A nanobody against the co-chaperonin GroES

The starting design is a nanobody of 124 residues that sits against the co-chaperonin GroES mainly through its second and third binding loops, CDR2 and CDR3. All structures and binding outcomes described here come from computation, and none has been measured.

The target sequence is: MNIKPLADRVLILPAPAEEKTIGGIIIPDTAKEKPLKGEVVAVGHGTKDEEMVLKVGDTVLYGKYAGTELEVEGTKYLIMRQSDVLAILG

The starting nanobody sequence is: QVQLVESGGSLVQPGGSLRLSCAASGRFSSGGTMGWFRQAPGKEREFVAAIILGIGATNYADSAKGRFTLSRDNTKNTVYLQMNSLKPDDTAVYYCAARQEPSLKPDEELYDYWGQGTQVTVSS

In silico complex, binder last:
Amino acid sequence: MNIKPLADRVLILPAPAEEKTIGGIIIPDTAKEKPLKGEVVAVGHGTKDEEMVLKVGDTVLYGKYAGTELEVEGTKYLIMRQSDVLAILG
Amino acid sequence: QVQLVESGGSLVQPGGSLRLSCAASGRFSSGGTMGWFRQAPGKEREFVAAIILGIGATNYADSAKGRFTLSRDNTKNTVYLQMNSLKPDDTAVYYCAARQEPSLKPDEELYDYWGQGTQVTVSS
């Protein structure tokens, strides 16, 4: 399966619940909430009104209700508009 | 537990093309990541390209964009790097790399499995 976001959309791989320490903060395995961080794995080409500024490989912060979930080969992804992404972490 | 075998490295003239292959065997996830790094003489190893096998998403280094195309055959756990418009600066040992988890980040320390490398030489 090939997935290519259209227009100003991006494809996000949510960070796994057991993701190791980032910046010295330990994320316990017992935290059951959906991660709010993810990796951009595909980007659209933008629109005339919304230049694509996210790049493949970016780590981003997004709202917990953002995007549409899809599952491929047992892995969950989110597709959302660039404007639904809150920040590039980095 | 995962073995990577590269092939296709050769001597080629500037402006020429080559296709590199890398086959993964062993316990490798069909949703994992495969990529290419290269190391020129006297330089550090650098990212070339990566693909998440499950979704076909790719990332390319700036030096590869527009000239190199990474593709896959998931039935064989094999990736191909089509290299066009080759330049002397592309001369390097090309290494296949893999990890079980999806990610397009270019950091070589994120890759768990490495091939032996295949030599590409671009010279007149």
């Amino acid at each position: 399966m090939n997935i290519k976001p259209l227009a100003d959309r991006v494809l996000i791989l949510p960070a796994p619940a057991e993701e190791k320490t980032i910046g010295g903060i330990i994320i316990p395995d017992t935290a059951k909430e959906k991660p709010l961080k993810g990796e951009v794995v595909a980007v659209g080409h933008g629109t005339k009104d919304e230049e694509m500024v996210l790049k493949v490989g970016d780590t981003v912060l997004y709202g917990k209700y953002a995007g549409t979930e899809l599952e491929v080969e047992g892995t969950k992804y989110l597709i959302m508009r660039q404007s639904d992404v809150l920040a590039i972490l980095g | 537990q995962v073995q990577l075998v590269e092939s296709g490295g050769s001597l080629v003239q500037p402006g020429g093309s080559l296709r590199l292959s890398c086959a993964a065997s062993g316990r490798f996830s069909s949703g994992g990541t495969m990529g290419w790094f290269r190391q020129a003489p006297g330089k550090e190893r650098e990212f070339v390209a990566a693909i998440i096998l499950g979704i076909g998403a790719t990332n390319y280094a700036d030096s590869a964009k527009g000239r190199f195309t990474l593709s896959r055959d998931n039935t064989k756990n094999t990736v191909y790097l089509q290299m066009n418009s080759l330049k002397p600066d592309d001369t390097a040992v090309y290494y296949c790399a893999a990890r079980q988890e999806p990610s397009l980040k270019p950091d070589e320390e994120l890759y768990d499995y490495w091939g032996q490398g295949t030599q590409v030489t671009v010279s007149s």

Residues are numbered sequentially along each chain, not by an antibody scheme. In CDR2, Ile55 lies among the target's Ile3, Val72 and Tyr77, and its backbone hydrogen bonds to that of Ile3. The binder's Ile52 and Ala57 rest against target Val41, and its Asn59 against target Val56. Ser30 in CDR1 hydrogen bonds to target Glu73, while framework Arg72 bonds to the target's Asn2 and the backbone of its Met1.

In CDR3, Pro102 meets target Leu13 and Ser103 hydrogen bonds to target Glu39. The binder's Leu104 bonds to the same glutamate through its backbone and lays its side chain across target Val41 and Val56. Its neighbour Lys105 runs alongside Glu39 and hydrogen bonds to the target's Thr59 and the backbone of Gly57. Each mutant is made from, and compared with, the best design so far, called the parent.

The first mutant changes Leu104 to Tyr and is predicted to bind far more loosely than the parent. Leucine covers the target's Val41 and Val56, whereas with tyrosine the nanobody cannot be placed reliably. A rigid ring with a polar tip may fit these two valines poorly, though there are no dependable new contacts to confirm this.

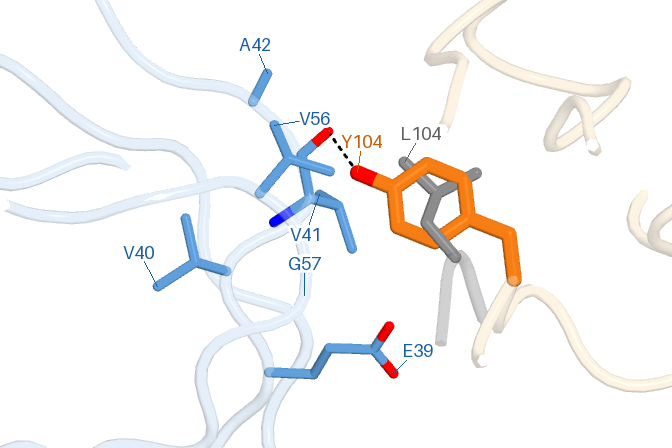
Leu104 to Tyr is shown near target Glu39, Val41 and Val56, with the old side chain in gray, the new one in orange and target residues in blue. Here and below, any dashes link polar atoms that lie close in one sampled model; only those that persist from model to model count as bonds in the text.

Swapping Ile55 to Leu leaves predicted binding about as it is. Leucine keeps the nonpolar contacts with target Ile3, Val72 and Tyr77 and also reaches Leu11 and Val41. However, the backbone hydrogen bond to Ile3 disappears, as does the bond from binder Ser30 to target Glu73. Gains and losses plausibly cancel, and isoleucine stays.

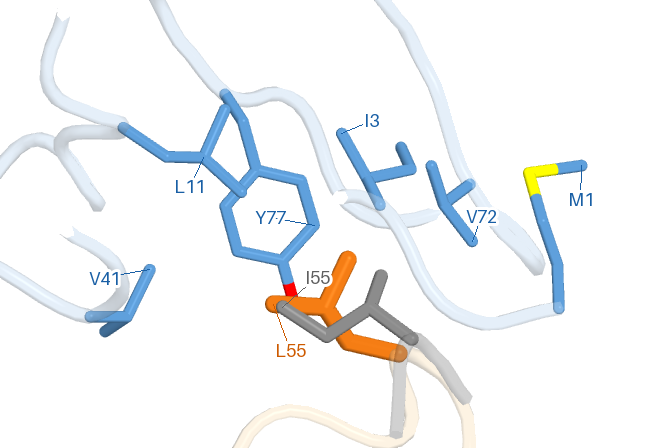
Ile55 to Leu is shown among target Ile3, Leu11, Val41, Val72 and Tyr77.

A mutant combining Gly56 to Trp, Pro102 to Val and Lys105 to Asn is set against the parent, and its modelled binding is far inferior. In the parent, Gly56 only grazes the target's Met1 and Asn2, Pro102 rests on its Leu13, and Lys105 engages its Glu39, Gly57 and Thr59. The mutant has no credible bound arrangement. Added bulk in CDR2, loss of proline's rigidity or the shorter reach of asparagine could each be responsible.

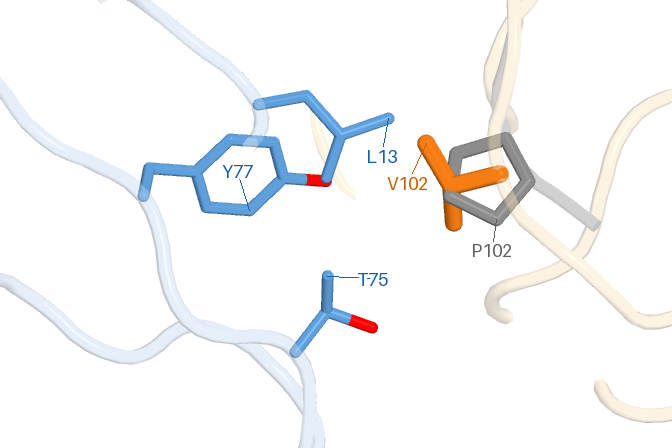
Pro102 to Val is shown with target Leu13, Thr75 and Tyr77.

With Ile55 to Val, the binder is expected to be on par with the parent. Valine preserves both the backbone bond to target Ile3 and the contacts with Ile3, Val72 and Tyr77. It has isoleucine's branching with one carbon fewer, and that carbon appears dispensable. The parent is unchanged.

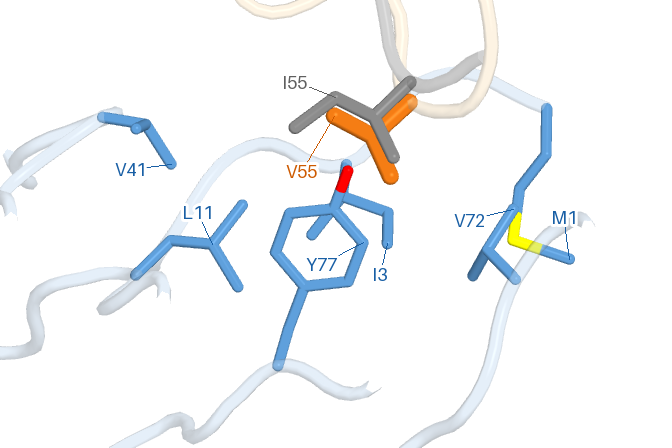
Ile55 to Val is shown beside target Ile3, Val72 and Tyr77.

Changing Gly54 to Arg in CDR2 weakens predicted binding. Glycine scarcely meets the target's Met1, Val72 and Glu73. Arginine lies against the latter two, forms a salt bridge with Glu73 and hydrogen bonds to its backbone. Meanwhile, binder Ile55 loses both its backbone bond and its nonpolar contact with target Ile3, and binder Ser30 loses its bond to Glu73. The attractive charge pair seems to cost more in nearby contacts than it returns.

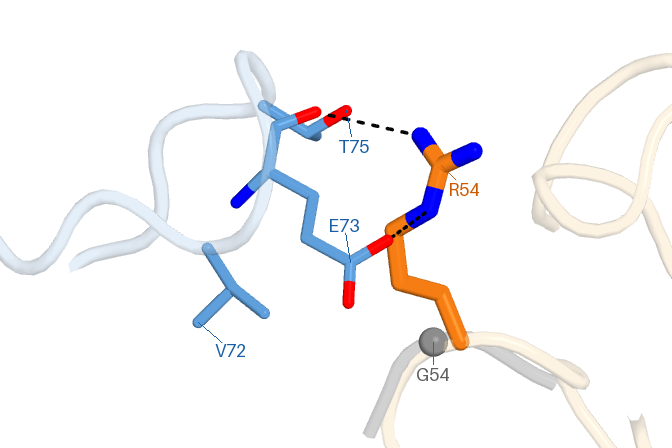
Gly54 to Arg is shown with target Val72, Glu73 and Thr75.

Compared with the parent, the Gly54 to Ser mutant has superior computed binding. Serine turns glycine's glancing approach to target Glu73 into close contact, and nothing is lost elsewhere. A small polar side chain apparently adds useful surface beside this target loop without disturbing its neighbours. This mutant becomes the parent.

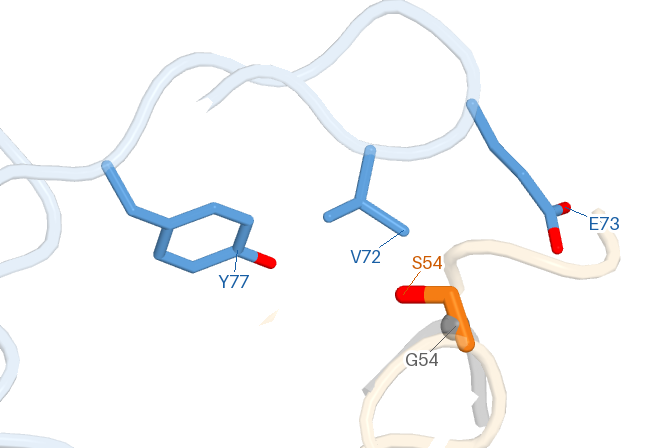
Gly54 to Ser is shown with target Val72, Glu73 and Tyr77.

The Ile55 to Arg mutant is predicted to be far looser than this parent. Isoleucine's place among target Ile3, Val72 and Tyr77 gives way to a complex too uncertain to interpret. The likely difficulty is that a long, charged side chain must shed water to enter a largely nonpolar patch, which offers little compensation.

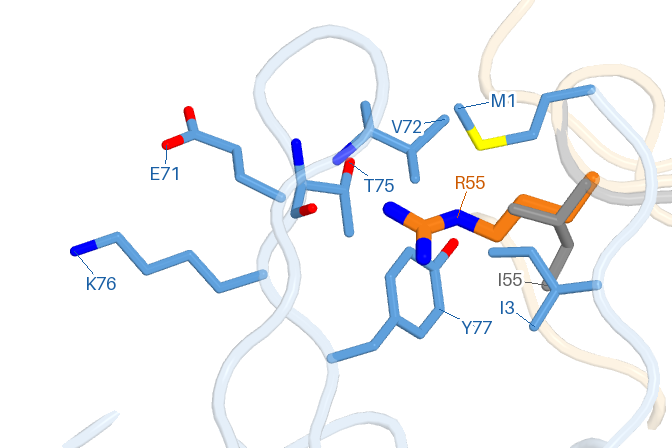
Ile55 to Arg is laid onto the parent's pose, near target Ile3, Val72 and Tyr77.

Together, Gly31 to Ala, Ser54 to His and Thr58 to Val strengthen predicted binding. Where serine meets target Glu73, histidine lies against Val72, Thr75 and Tyr77 and hydrogen bonds to the tyrosine. Binder position 31 trades a faint contact with target Glu73 for one with Thr75, and position 58 only brushes target Val56 before and after. The compact, polar histidine ring is the most visible change, but no mutant separates its contribution from the other two. All three swaps are carried forward.

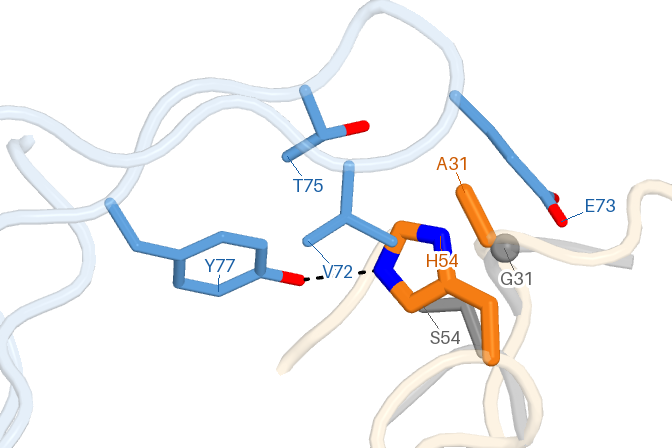
Ser54 to His and Gly31 to Ala are shown with target Val72, Glu73, Thr75 and Tyr77.

When Ile52 to Thr, His54 to Met and Leu104 to Tyr are combined, modelled binding is far inferior to the parent's. No trustworthy placement emerges. The swaps put a polar group where Ile52 meets target Val41, remove the ring that bonds to target Tyr77, and enlarge the residue over target Val41 and Val56. Tyrosine at 104 is already very damaging alone in the starting design, so little can be concluded about the other two swaps.

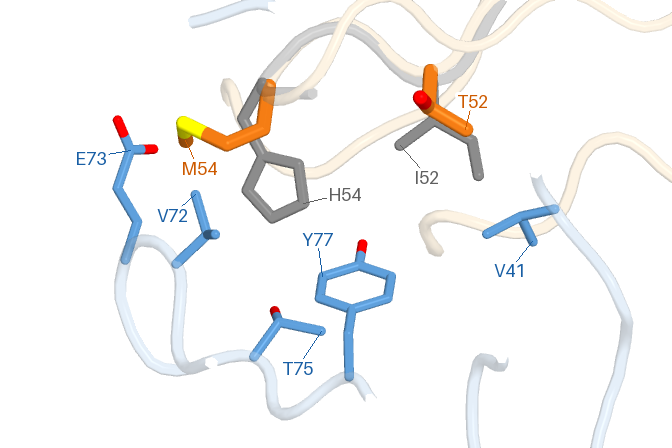
His54 to Met and Ile52 to Thr are laid onto the parent's pose, with target Val41, Val72, Thr75 and Tyr77.

With Ser103 to Glu, the binder is expected to hold the target far more loosely. Serine hydrogen bonds to target Glu39, whereas glutamate brings a second negative charge close to it. The mutant gains a contact between binder Ala57 and target Val41, which the current parent lacks, and a bond from the backbone of binder Lys105 to Glu39. Repulsion and the lost serine bond presumably outweigh both.

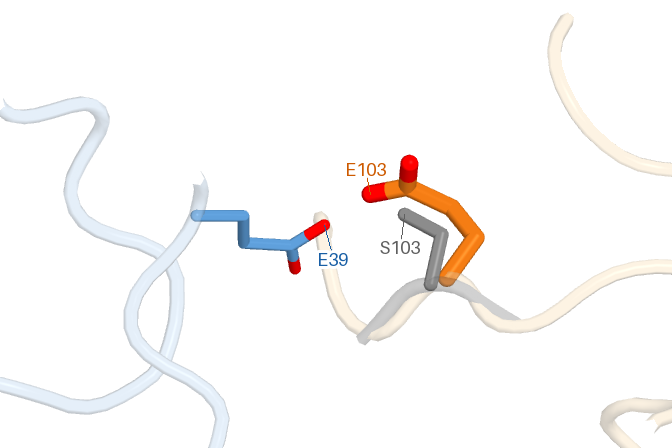
Ser103 to Glu is shown beside target Glu39.

Swapping Ile55 to Pro greatly weakens computed binding. The contacts at position 55 do not explain this, since proline retains the backbone bond with target Ile3 and still touches Ile3, Val72 and Tyr77. Next door, however, binder His54 loses target Val72, Thr75 and its hydrogen bond to Tyr77, and meets Glu73 instead. Proline's constrained backbone may reshape the loop at histidine's expense, and a regained contact between binder Ala57 and target Val41 does not make up the difference.

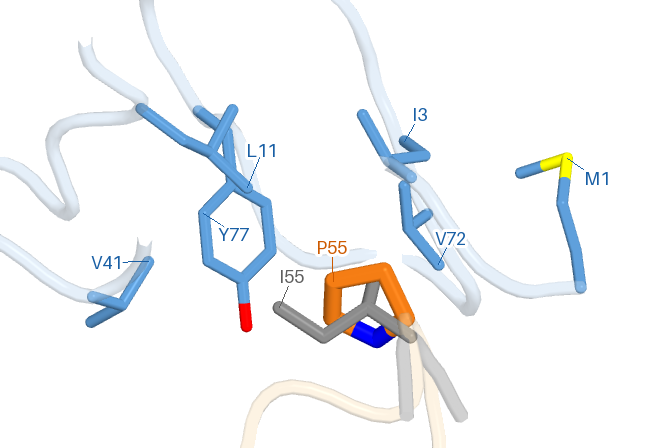
Ile55 to Pro is shown among target Ile3, Val41, Val72 and Tyr77.

Set against the parent, the His54 to Trp mutant is far inferior in predicted binding. Histidine fits against target Val72, Thr75 and Tyr77, but the tryptophan mutant finds no convincing position on the target. The double ring is probably too large for the site, and it may be unable to reproduce the hydrogen bond to Tyr77.

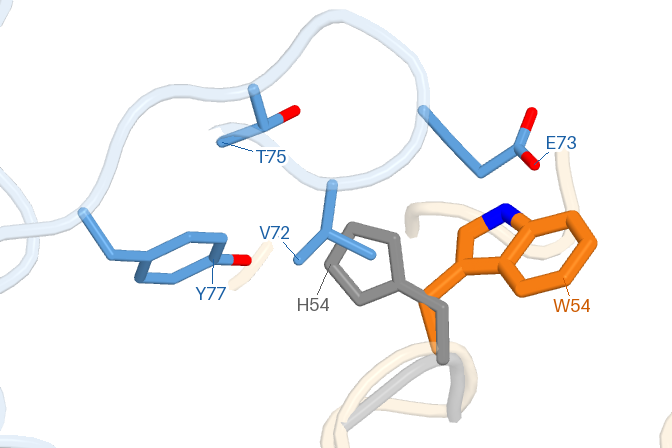
His54 to Trp is shown with target Val72, Glu73, Thr75 and Tyr77.

A mutant carrying Ile55 to Thr, Asn59 to Arg and Lys105 to Arg is modelled as far looser than the parent. Its own contacts cannot be read with confidence. Threonine brings a hydroxyl to the nonpolar patch around target Ile3, and arginine at 59 brings charge and bulk beside target Val56. At 105, arginine keeps lysine's charge but alters the group available to target Gly57 and Thr59. Any of these could contribute.

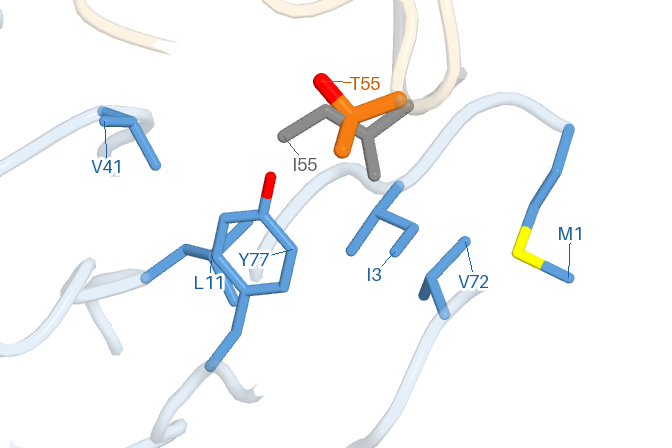
Ile55 to Thr is laid onto the parent's pose, near target Ile3, Val72 and Tyr77.

The combination of Ser30 to Ala, Ala31 to Phe and Lys105 to Pro sharply weakens predicted binding. Again the bound arrangement is unresolved. Alanine lacks the hydroxyl with which Ser30 bonds to target Glu73, and phenylalanine adds bulk where Ala31 just reaches target Thr75. Proline cannot extend to target Gly57 and Thr59 as lysine does. Lost hydrogen bonds are a reasonable explanation, but the three effects cannot be separated.

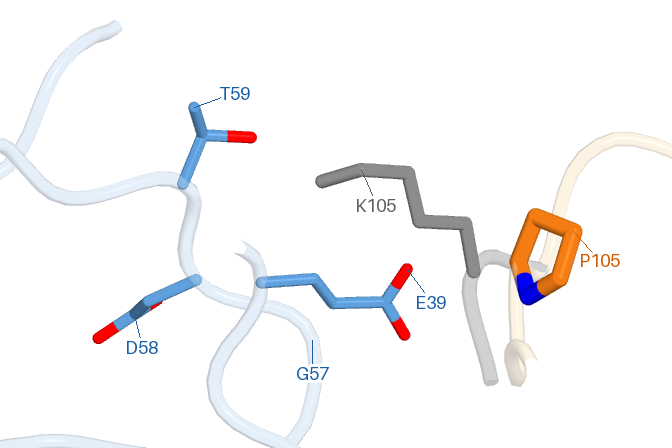
Lys105 to Pro is laid onto the parent's pose, with target Glu39, Gly57, Asp58 and Thr59.

The Leu104 to Met mutant, compared with the parent, shows superior modelled binding. Methionine keeps the same backbone bond to target Glu39 and the same partners, Val41 and Val56, so the contacts alone do not account for the gain. Its flexible, unbranched side chain may settle over the valines more comfortably than either leucine or tyrosine. The swap is kept in the new parent.

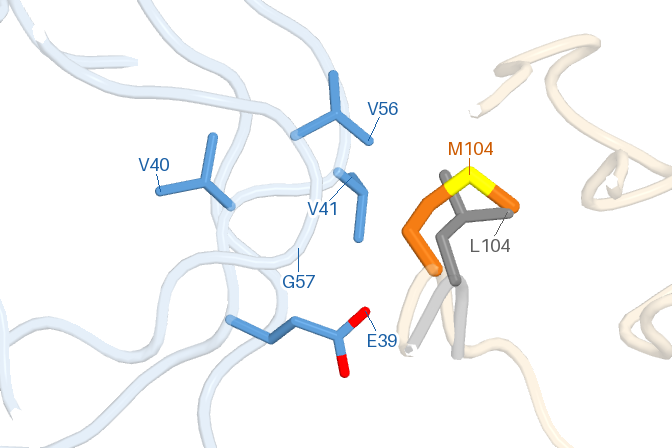
Leu104 to Met is shown with target Glu39, Val41 and Val56.

With Ile55 to Lys, the binder is predicted to be far looser than the parent. Isoleucine's contacts with target Ile3, Val72 and Tyr77 have no reliable counterpart, because the mutant cannot be positioned with any certainty. As with arginine, the inference is that this patch accommodates a long, positively charged side chain poorly.

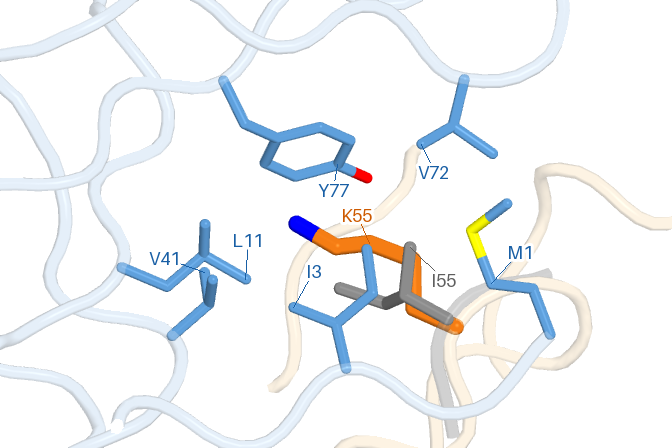
Ile55 to Lys is laid onto the parent's pose, among target Ile3, Leu11, Val72 and Tyr77.

The best design overall carries Gly31 to Ala, Gly54 to His (by way of serine), Thr58 to Val and Leu104 to Met. Its predicted binding is far better than that of the starting design, and its interface is modelled with confidence.

Its sequence is: QVQLVESGGSLVQPGGSLRLSCAASGRFSSAGTMGWFRQAPGKEREFVAAIILHIGAVNYADSAKGRFTLSRDNTKNTVYLQMNSLKPDDTAVYYCAARQEPSMKPDEELYDYWGQGTQVTVSS

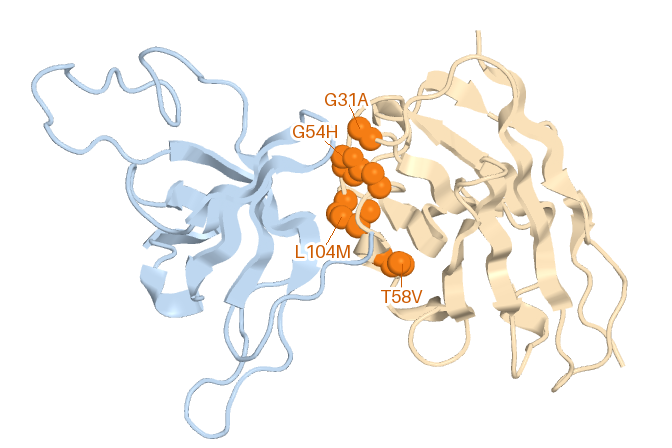
The whole final complex is shown with the target in pale blue, the binder in pale orange and the side chains that differ from the start as orange spheres.

The predictions favor a binder that covers the nonpolar surface of GroES with moderately sized side chains from CDR2 and CDR3. At binder position 55, facing target Ile3, Val72 and Tyr77, they favor an aliphatic residue, with isoleucine, valine and leucine about equal. At position 54, serine improves on glycine, and the best design has a histidine bonded to target Tyr77, introduced together with Ala31 and Val58. At position 104, methionine is preferred to leucine over target Val41 and Val56, while position 103 suits a small, neutral hydrogen bond partner for target Glu39. The binder's Ser30, Ile52, Asn59, Pro102 and Lys105 also carry the interface, but they are changed only in combinations, and its Arg72 is never changed, so their individual requirements remain open.

The predictions disfavor positive charge or proline at 55, arginine or tryptophan at 54, tyrosine at 104, and negative charge next to target Glu39. More generally, they favor swaps that leave neighbouring interactions intact, since even a new salt bridge can accompany weaker predicted binding when the contacts beside it are lost.